# Antibody variants against an ArsR family transcriptional regulator

The target is an ArsR family transcriptional regulator: MCNDVSCKPPEDVPPNWLRLRNFVRALRFPTRWLIIRYIGNGSRSTREIYEYLIKKGEQLTKSGLYYHLSELKNAGIIEVAGYIEEGGGAPEKVWRLKTKKIVINLLETEEAGD

The starting antibody Fv, numbered sequentially along each chain: VH: QVQLQQSGPRLVRPSQTLSLTCAISGDSVSSDNALWSWIRQSPSRGLEWLGRTYFPLSQFNKYAVSVESRITVNPDTSRNQFTLQLNSVTPEDTALYYCARDYWKDMGNSYIDYWGQGTLVTVSS VL: QSALTQPASVSGSPGQSITISCTGTSSDIGRYDQVHWYQQHPDKAPKVLLYEVSNLASGVSSRFSGSKSGNTASLTISGLQAEDQADYHCQSYDSSNRTVFGGGTKLTVL

Predicted starting complex, target first:
Amino acid sequence: MCNDVSCKPPEDVPPNWLRLRNFVRALRFPTRWLIIRYIGNGSRSTREIYEYLIKKGEQLTKSGLYYHLSELKNAGIIEVAGYIEEGGGAPEKVWRLKTKKIVINLLETEEAGD
Amino acid sequence: QVQLQQSGPRLVRPSQTLSLTCAISGDSVSSDNALWSWIRQSPSRGLEWLGRTYFPLSQFNKYAVSVESRITVNPDTSRNQFTLQLNSVTPEDTALYYCARDYWKDMGNSYIDYWGQGTLVTVSS
Amino acid sequence: QSALTQPASVSGSPGQSITISCTGTSSDIGRYDQVHWYQQHPDKAPKVLLYEVSNLASGVSSRFSGSKSGNTASLTISGLQAEDQADYHCQSYDSSNRTVFGGGTKLTVL
């Protein structure tokens, strides 16, 4: 499987391969699946997510959590649903799922037909 | 690399409005993870935070109690900058003024990671 | 008057360790990890030194360290050097999420 930075994809890589690669990169860590499931159909603050993961036995720093959330957000899997004020100057982010399903069409280029 | 470049007058007369501008490079004034602050410094009062703006949600804008009746901090996305307007100035507003980026992670705990160069403003007849 | 109390000045000799205190209340320093430290050399803007009590800002020497106990935060500089001569400011937030600074501490390296 060629997903190492030292292994370059073919020059004419189709768009659906790049989309799949981005989702695989975002979803390859079990911790991120715990986050997704804990958010579920609702919303969770960053502190709620942190406390949940620690309670589940994850060895996680705050910076580690921020990185996981950033990767999920950049992949379009989660989004900021709102903010709450807990002190510390800035609002605390509240997260929800942006998508609950990922669909990759293997024949996307043939769909153009023209 | 974030940089904050200040501009504005160095002399303002009493009762007038002090206006300062902070131009941002390396980030956006509309960032989800930044608040944009003004801070001043004088020998008698040290560092004094004046206020900040959070572009995505203006309900999280805050101003220091001492100036809240006279201050406005406004973002400008088209020029990627933010401004300070301080009305009805007196000689007590003479200070070195800084703009700053108030950076935060997702738990609401911000700190100032970049400061402008400073603008010494004198309020005098 | 500042909301956070710092000593006005501290001094030390090269190679020694010094500590600068910052005392607030249970609603600011005592609440969360909401203490940040800034270093300011003469005629220059402050720069962040430590954030969230003990995290070193990028490019800051590990000779700087921070801690907190109750309502008091501490900045420690080990192996004191002449370039450490500067003003040091602590910063936190009040119960209304307004930024508050300490009065500042002038460090003199003898």

All structures and binding effects described here are predicted by computation; none has been measured.

## Trial 1

Problem: Is light Asn97→His, in CDR-L3, deleterious to binding of the target?

Solution: No, it is predicted to be neutral, and the parent sequence, the best so far, keeps Asn. Asparagine hydrogen-bonds to target Glu85 and the Gly88 backbone. Histidine still touches target Glu85 but trades that hydrogen bond for one to the Gly87 backbone. Elsewhere, heavy Asp106 gains hydrogen bonds while light Asp33 loses its salt bridge to target Lys62, so gains and losses may cancel.

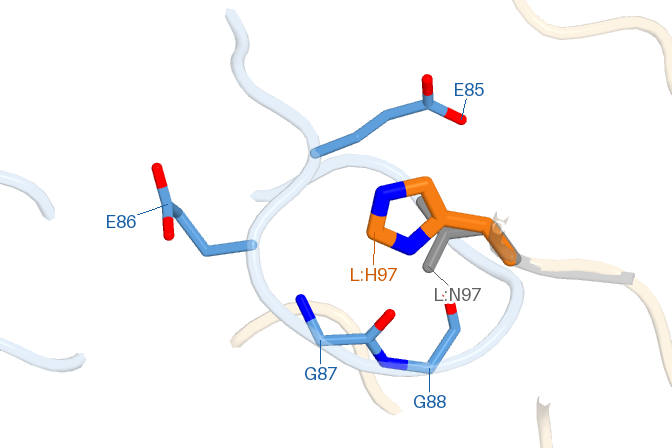
Light Asn97→His near target Glu85 through Gly88, with the old binder laid onto the new pose, the old side chain gray, the new one orange and target residues blue. These views use one predicted model apiece and draw its polar contacts as dashes; the description keeps to bonds found in a majority of the models.

## Trial 2

Problem: Would you expect heavy Tyr54→Phe, in CDR-H2, to help this binder engage the target?

Solution: Yes, it is predicted to help, and it enters the parent sequence. Tyrosine rests against target Pro91, whereas phenylalanine also reaches Tyr83. Without its hydroxyl, the ring probably fits this largely nonpolar patch better. Heavy Pro56 also meets target Tyr83, and heavy Asp32 gains a salt bridge to target Lys93, although some hydrogen bonds to the target's loop backbone disappear.

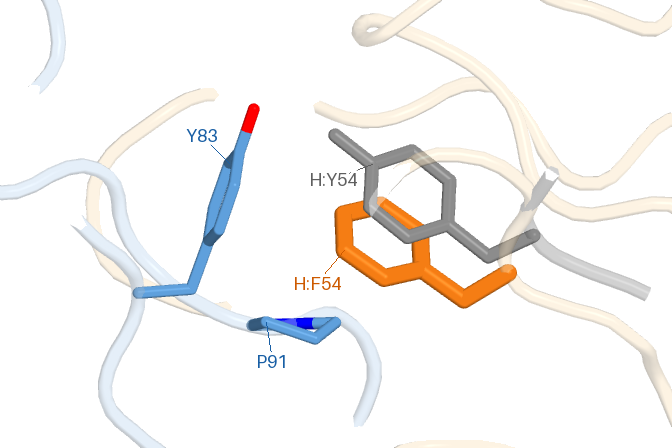
Heavy Tyr54→Phe with target Tyr83 and Pro91.

## Trial 3

Problem: Classify the effect of heavy Trp104→Leu, in CDR-H3, on interface affinity: enhancing, neutral or detrimental?

Solution: Neutral, as modelled, so the replacement is not kept. Tryptophan spreads across target Tyr83 and Ala90 through Lys93, while leucine covers only Ala90 and Pro91. Heavy Gly108, however, regains a backbone hydrogen bond with target Ala90, which may offset the smaller contact surface.

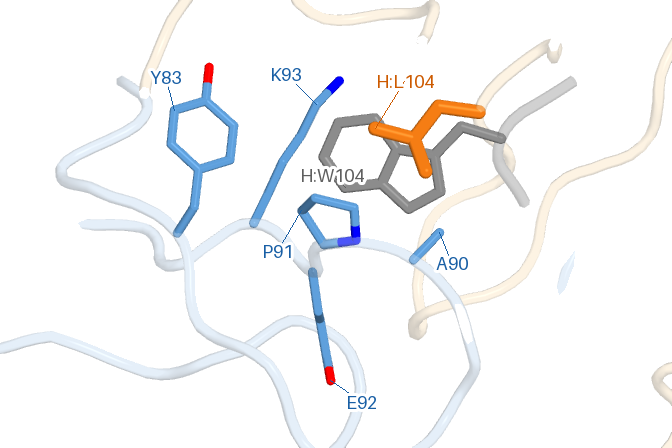
Heavy Trp104→Leu with target Tyr83 and Ala90 through Lys93.

## Trial 4

Problem: In what direction, if any, would light Gln34→Leu, in CDR-L1, move binding to the target?

Solution: Predicted binding stays put, and Gln remains. Both side chains lie against target Gly88, but leucine cannot reproduce glutamine's hydrogen bond to its backbone. Heavy Arg52 also loses its bond to the target Gly89 backbone, while heavy Gly108 gains one with target Ala90. This glycine-rich loop seems to accept several hydrogen-bond arrangements.

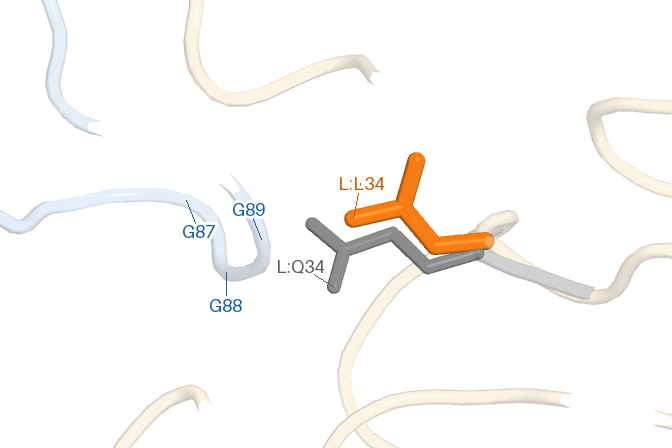
Light Gln34→Leu with target Gly87, Gly88 and Gly89.

## Trial 5

Problem: Is heavy Trp104→Met, in CDR-H3, deleterious to binding of the target?

Solution: No; it is predicted to be advantageous and joins the parent sequence. Methionine keeps tryptophan's contacts with target Ala90 and Pro91 and gives up Tyr83, Glu92 and Lys93. Heavy Gly108 now forms backbone hydrogen bonds with target Gly89 and Ala90.

Leucine touches the same target residues without a predicted gain, so smaller size alone is not the explanation. The flexible, unbranched methionine may let the two backbones settle together more closely.

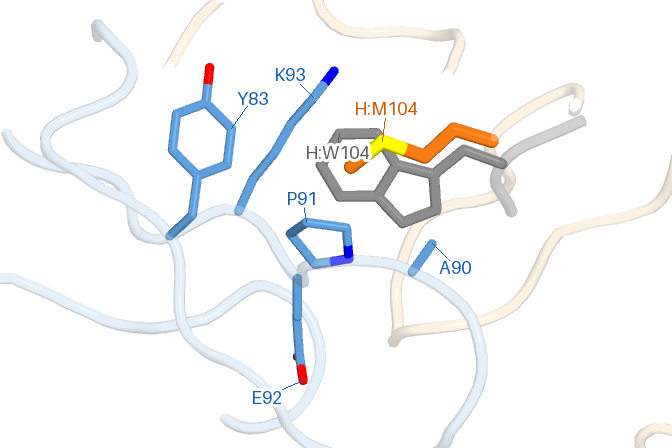
Heavy Trp104→Met with target Tyr83 and Ala90 through Lys93.

## Trial 6

Problem: Would you expect heavy Leu35→Lys, in CDR-H1, to help this binder engage the target?

Solution: No, it is predicted to hinder engagement severely, and Leu stays. Leucine only grazes target Ala90 and Pro91. Lysine presses against target Ala90 and hydrogen-bonds to the Gly89 backbone, while heavy Arg52 loses its own bond there and pairs with target Glu85.

Losing that bond is tolerated in trial 4, so the contacts alone do not explain the drop. A likely cost is stripping water from a positive charge and placing it near heavy Arg52.

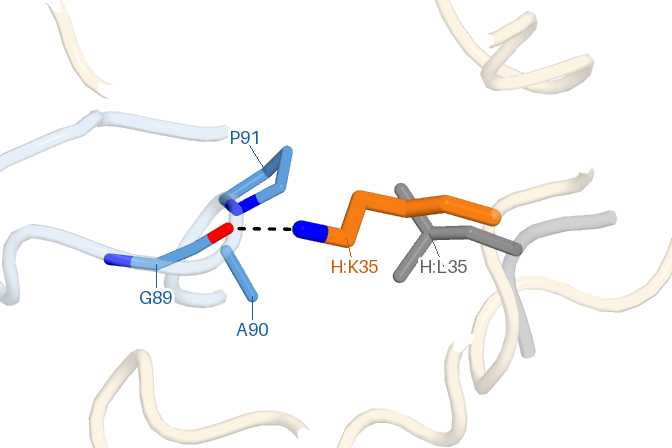
Heavy Leu35→Lys with target Gly89, Ala90 and Pro91.

## Trial 7

Problem: Is the effect of heavy Ser110→Ala, in CDR-H3, on affinity enhancing, neutral or detrimental?

Solution: The computed effect is neutral, and the parent sequence keeps Ser. Serine makes only faint contact with target Gly89 and Ala90, and alanine with Ala90 alone. The hydroxyl has no steady partner on the target, which probably explains why removing it matters little.

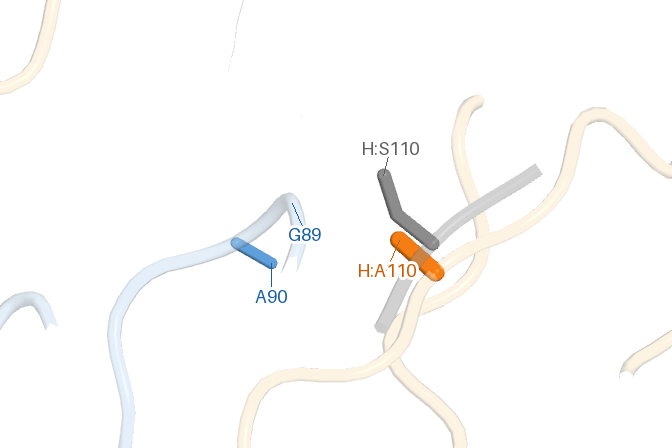
Heavy Ser110→Ala with target Gly89 and Ala90.

## Trial 8

Problem: In what direction, if any, would heavy Met107→Phe, in CDR-H3, move binding?

Solution: No shift is predicted, so Met is retained. Methionine nestles among target Thr46, Arg47, Tyr50, Lys62 and Tyr66. Phenylalanine occupies the same site, reaching target Leu65 instead of Tyr66 and preserving the backbone hydrogen bond to Arg47. Although neighbouring heavy Asp106 loses hydrogen bonds, the site appears to accommodate either large hydrophobic side chain.

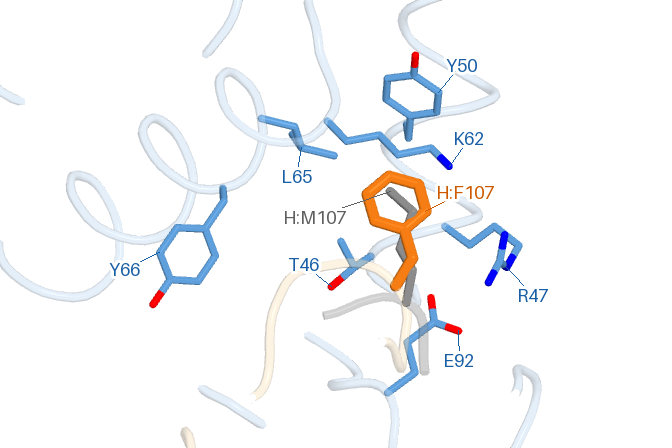
Heavy Met107→Phe with target residues including Thr46, Arg47, Tyr50, Lys62, Leu65 and Tyr66.

## Trial 9

Problem: Is light Tyr93→Leu, in CDR-L3, deleterious to binding of the target?

Solution: No, it is modelled as neutral, and Tyr stays. The ring leans on target Gly89, whereas leucine merely brushes Gly88 and Gly89. Light Gln34 and Asn97 lose hydrogen bonds, but light Tyr32 gains one to the target Gly87 backbone. The light chain seems able to redistribute its hold on this loop.

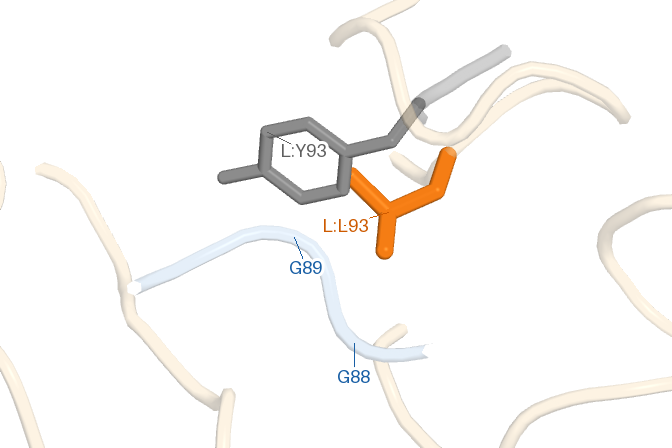
Light Tyr93→Leu with target Gly88 and Gly89.

## Trial 10

Problem: Would you expect heavy Lys105→Asp, in CDR-H3, to help this binder engage the target?

Solution: Yes, it is predicted to help greatly, and the parent sequence adopts it. Lysine has no lasting contact with the target, while aspartate sits against target Tyr66 and hydrogen-bonds to it. The adjacent backbone of heavy Asp106 also gains hydrogen bonds to target Thr46 and Lys93, though its side chain gives up the bond to Thr46.

A short carboxylate is a good partner for a tyrosine hydroxyl and may anchor this stretch of CDR-H3. Reversing the charge may also suit a target surface bearing Arg47, Lys62 and Lys93.

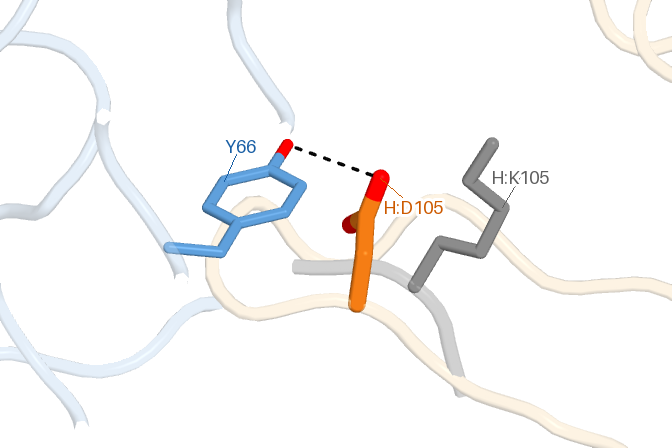
Heavy Lys105→Asp with target Tyr66.

## Trial 11

Problem: Classify the effect of heavy Pro56→Glu, in CDR-H2, on affinity: enhancing, neutral or detrimental?

Solution: Neutral by prediction, leaving Pro in place. Both residues lie against target Tyr83, and the new carboxylate finds no charged partner on the target. Glutamate's methylene groups may simply stand in for the proline ring. A new hydrogen bond from heavy Asn109 to target Arg47 brings no evident benefit.

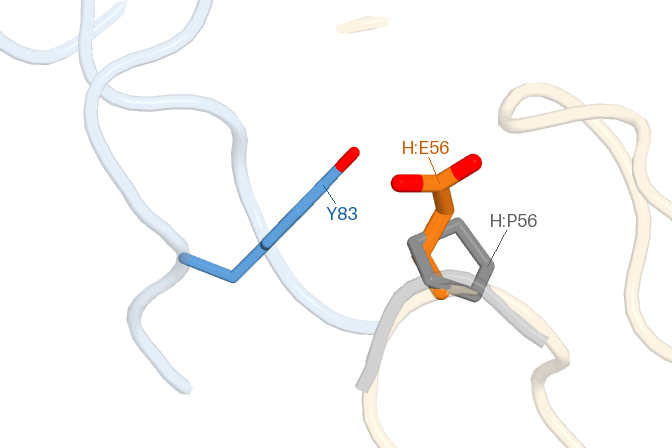
Heavy Pro56→Glu with target Tyr83.

## Trial 12

Problem: Which way, if any, would heavy Asn33→Gln, in CDR-H1, move binding?

Solution: Computed binding holds level, and Asn is kept. Asparagine hydrogen-bonds to target Lys93, but the longer glutamine only skims it. Either that bond contributes little, or the one gained between heavy Asn109 and target Arg47 makes up for it.

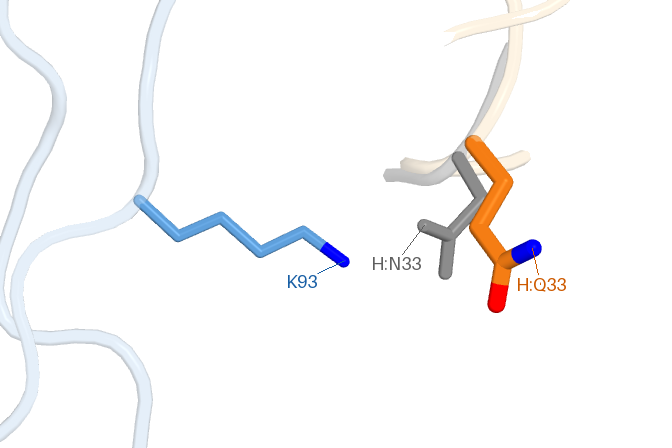
Heavy Asn33→Gln with target Lys93.

## Trial 13

Problem: Is heavy Pro56→Ser, in CDR-H2, deleterious to binding of the target?

Solution: No, the prediction is neutral, and the parent sequence is unchanged. Serine gives up most of proline's contact with target Tyr83. Heavy Ser58 now meets that ring and heavy Leu57 reaches target Val80, so neighbours may compensate. With glutamate also tolerated, proline's rigidity seems unnecessary here.

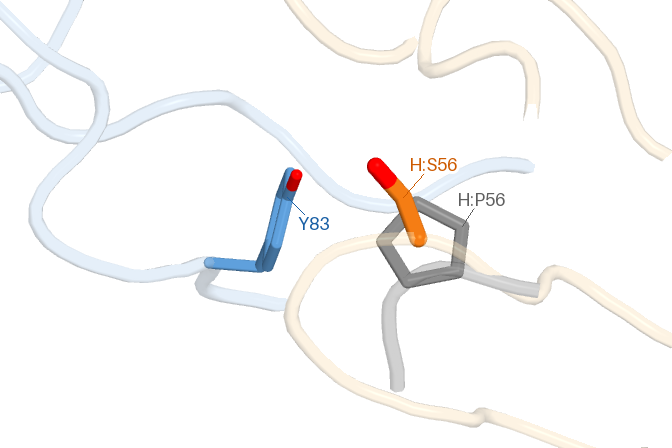
Heavy Pro56→Ser with target Tyr83.

## Trial 14

Problem: Would you expect heavy Asn33→Arg, in CDR-H1, to help this binder engage the target?

Solution: No, modelled engagement seems unaffected, and Asn remains. The hydrogen bond to target Lys93 gives way to a close approach of positive charges. Water may screen the repulsion, or new contacts elsewhere, such as light Tyr32 against target Glu86, may balance it.

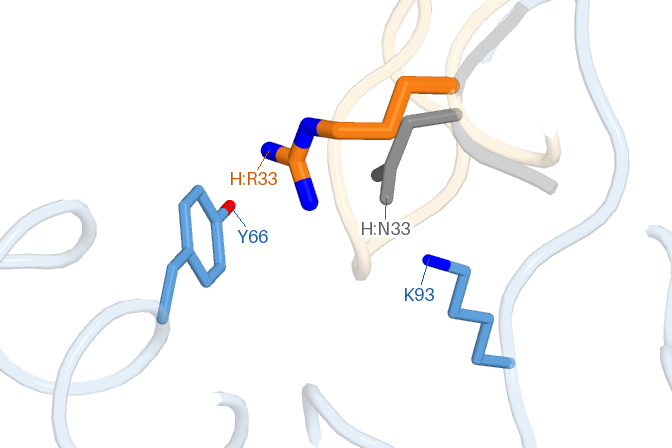
Heavy Asn33→Arg with target Tyr66 and Lys93.

## Trial 15

Problem: Is the effect of heavy Asp32→Gly, in CDR-H1, on affinity enhancing, neutral or detrimental?

Solution: It is predicted to be neutral and is not carried forward. Aspartate forms salt bridges with target Lys73 and Lys93, whereas glycine has only glancing contact with Tyr83 and Lys93. The contacts do not explain this tolerance, though salt bridges exposed to water often contribute little net energy.

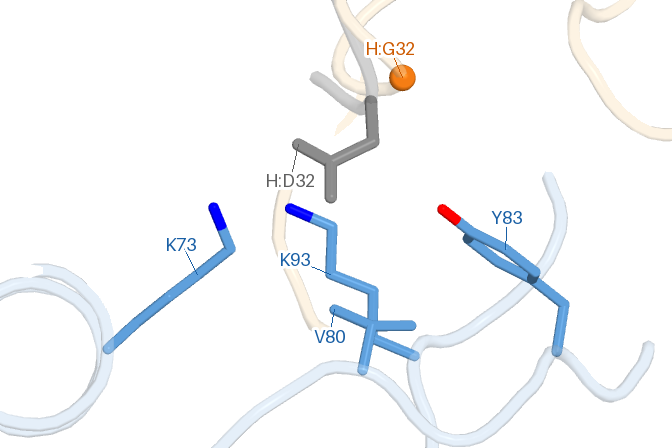
Heavy Asp32→Gly with target Lys73, Val80, Tyr83 and Lys93.

## Trial 16

Problem: In what direction, if any, would heavy Asp106→Phe, in CDR-H3, move binding?

Solution: Binding is expected to stay put, so Asp stays too. Both residues contact target Thr46, Tyr66, Lys93 and Trp95, and both use their backbone to hydrogen-bond with Thr46 and Lys93. Phenylalanine loses the salt bridge to target Lys93 but reaches Leu69, plausibly exchanging charge pairing for nonpolar contact of similar value.

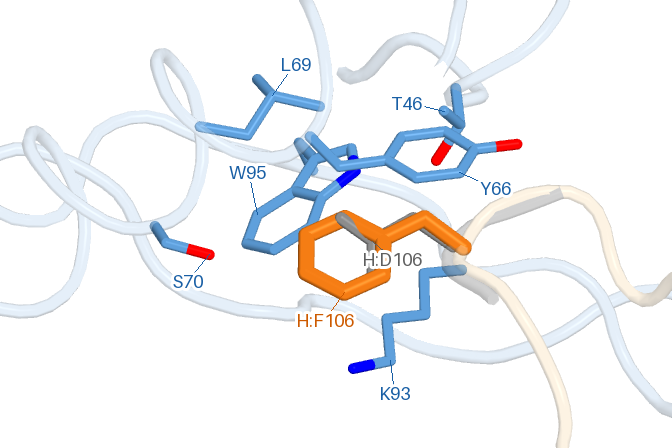
Heavy Asp106→Phe with target Thr46, Tyr66, Leu69, Ser70, Lys93 and Trp95.

## What this target wants from a binder

The best design combines heavy Tyr54→Phe, Trp104→Met and Lys105→Asp. It is predicted to bind far better than the start, and its interface is modelled with confidence.

Its sequence: VH: QVQLQQSGPRLVRPSQTLSLTCAISGDSVSSDNALWSWIRQSPSRGLEWLGRTFFPLSQFNKYAVSVESRITVNPDTSRNQFTLQLNSVTPEDTALYYCARDYMDDMGNSYIDYWGQGTLVTVSS VL: QSALTQPASVSGSPGQSITISCTGTSSDIGRYDQVHWYQQHPDKAPKVLLYEVSNLASGVSSRFSGSKSGNTASLTISGLQAEDQADYHCQSYDSSNRTVFGGGTKLTVL

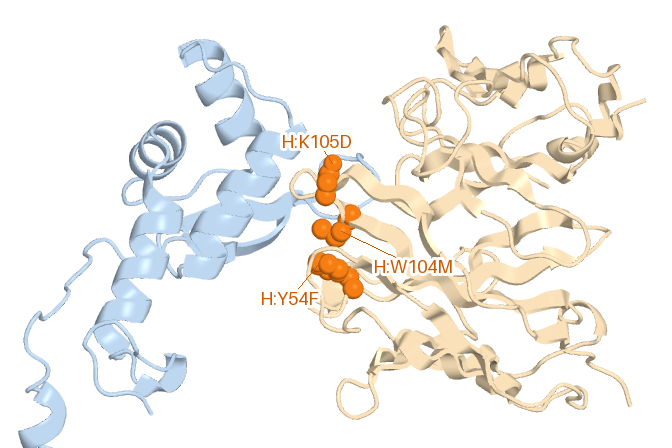
The final complex, with the target pale blue, the binder pale orange and the side chains that differ from the start as orange spheres.

The predictions favor a CDR-H3 that spans the target's helices and its glycine-rich loop. At heavy 105, they strongly prefer aspartate, bonded to target Tyr66, over lysine. At heavy 104, they prefer flexible methionine against target Ala90 and Pro91 over tryptophan or leucine. Heavy 107 suits a large hydrophobic residue, Met or Phe, while heavy 106 keeps its backbone hydrogen bonds as either Asp or Phe.

In CDR-H2, they favor a plain aromatic ring at heavy 54, joining heavy Phe60 against target Tyr83 and Pro91. Heavy Arg52 bonds to the target Gly89 backbone and heavy Lys62 pairs with target Glu85, but neither position is varied here. The single replacements tried at heavy 32, 33, 56 and 110 and light 34, 93 and 97 leave predicted binding about the same, even when hydrogen bonds or salt bridges disappear.

The replacement to avoid is lysine at heavy 35. Beside target Gly89 and Ala90, the predictions strongly favor nonpolar leucine, even though the charged side chain makes more direct contact.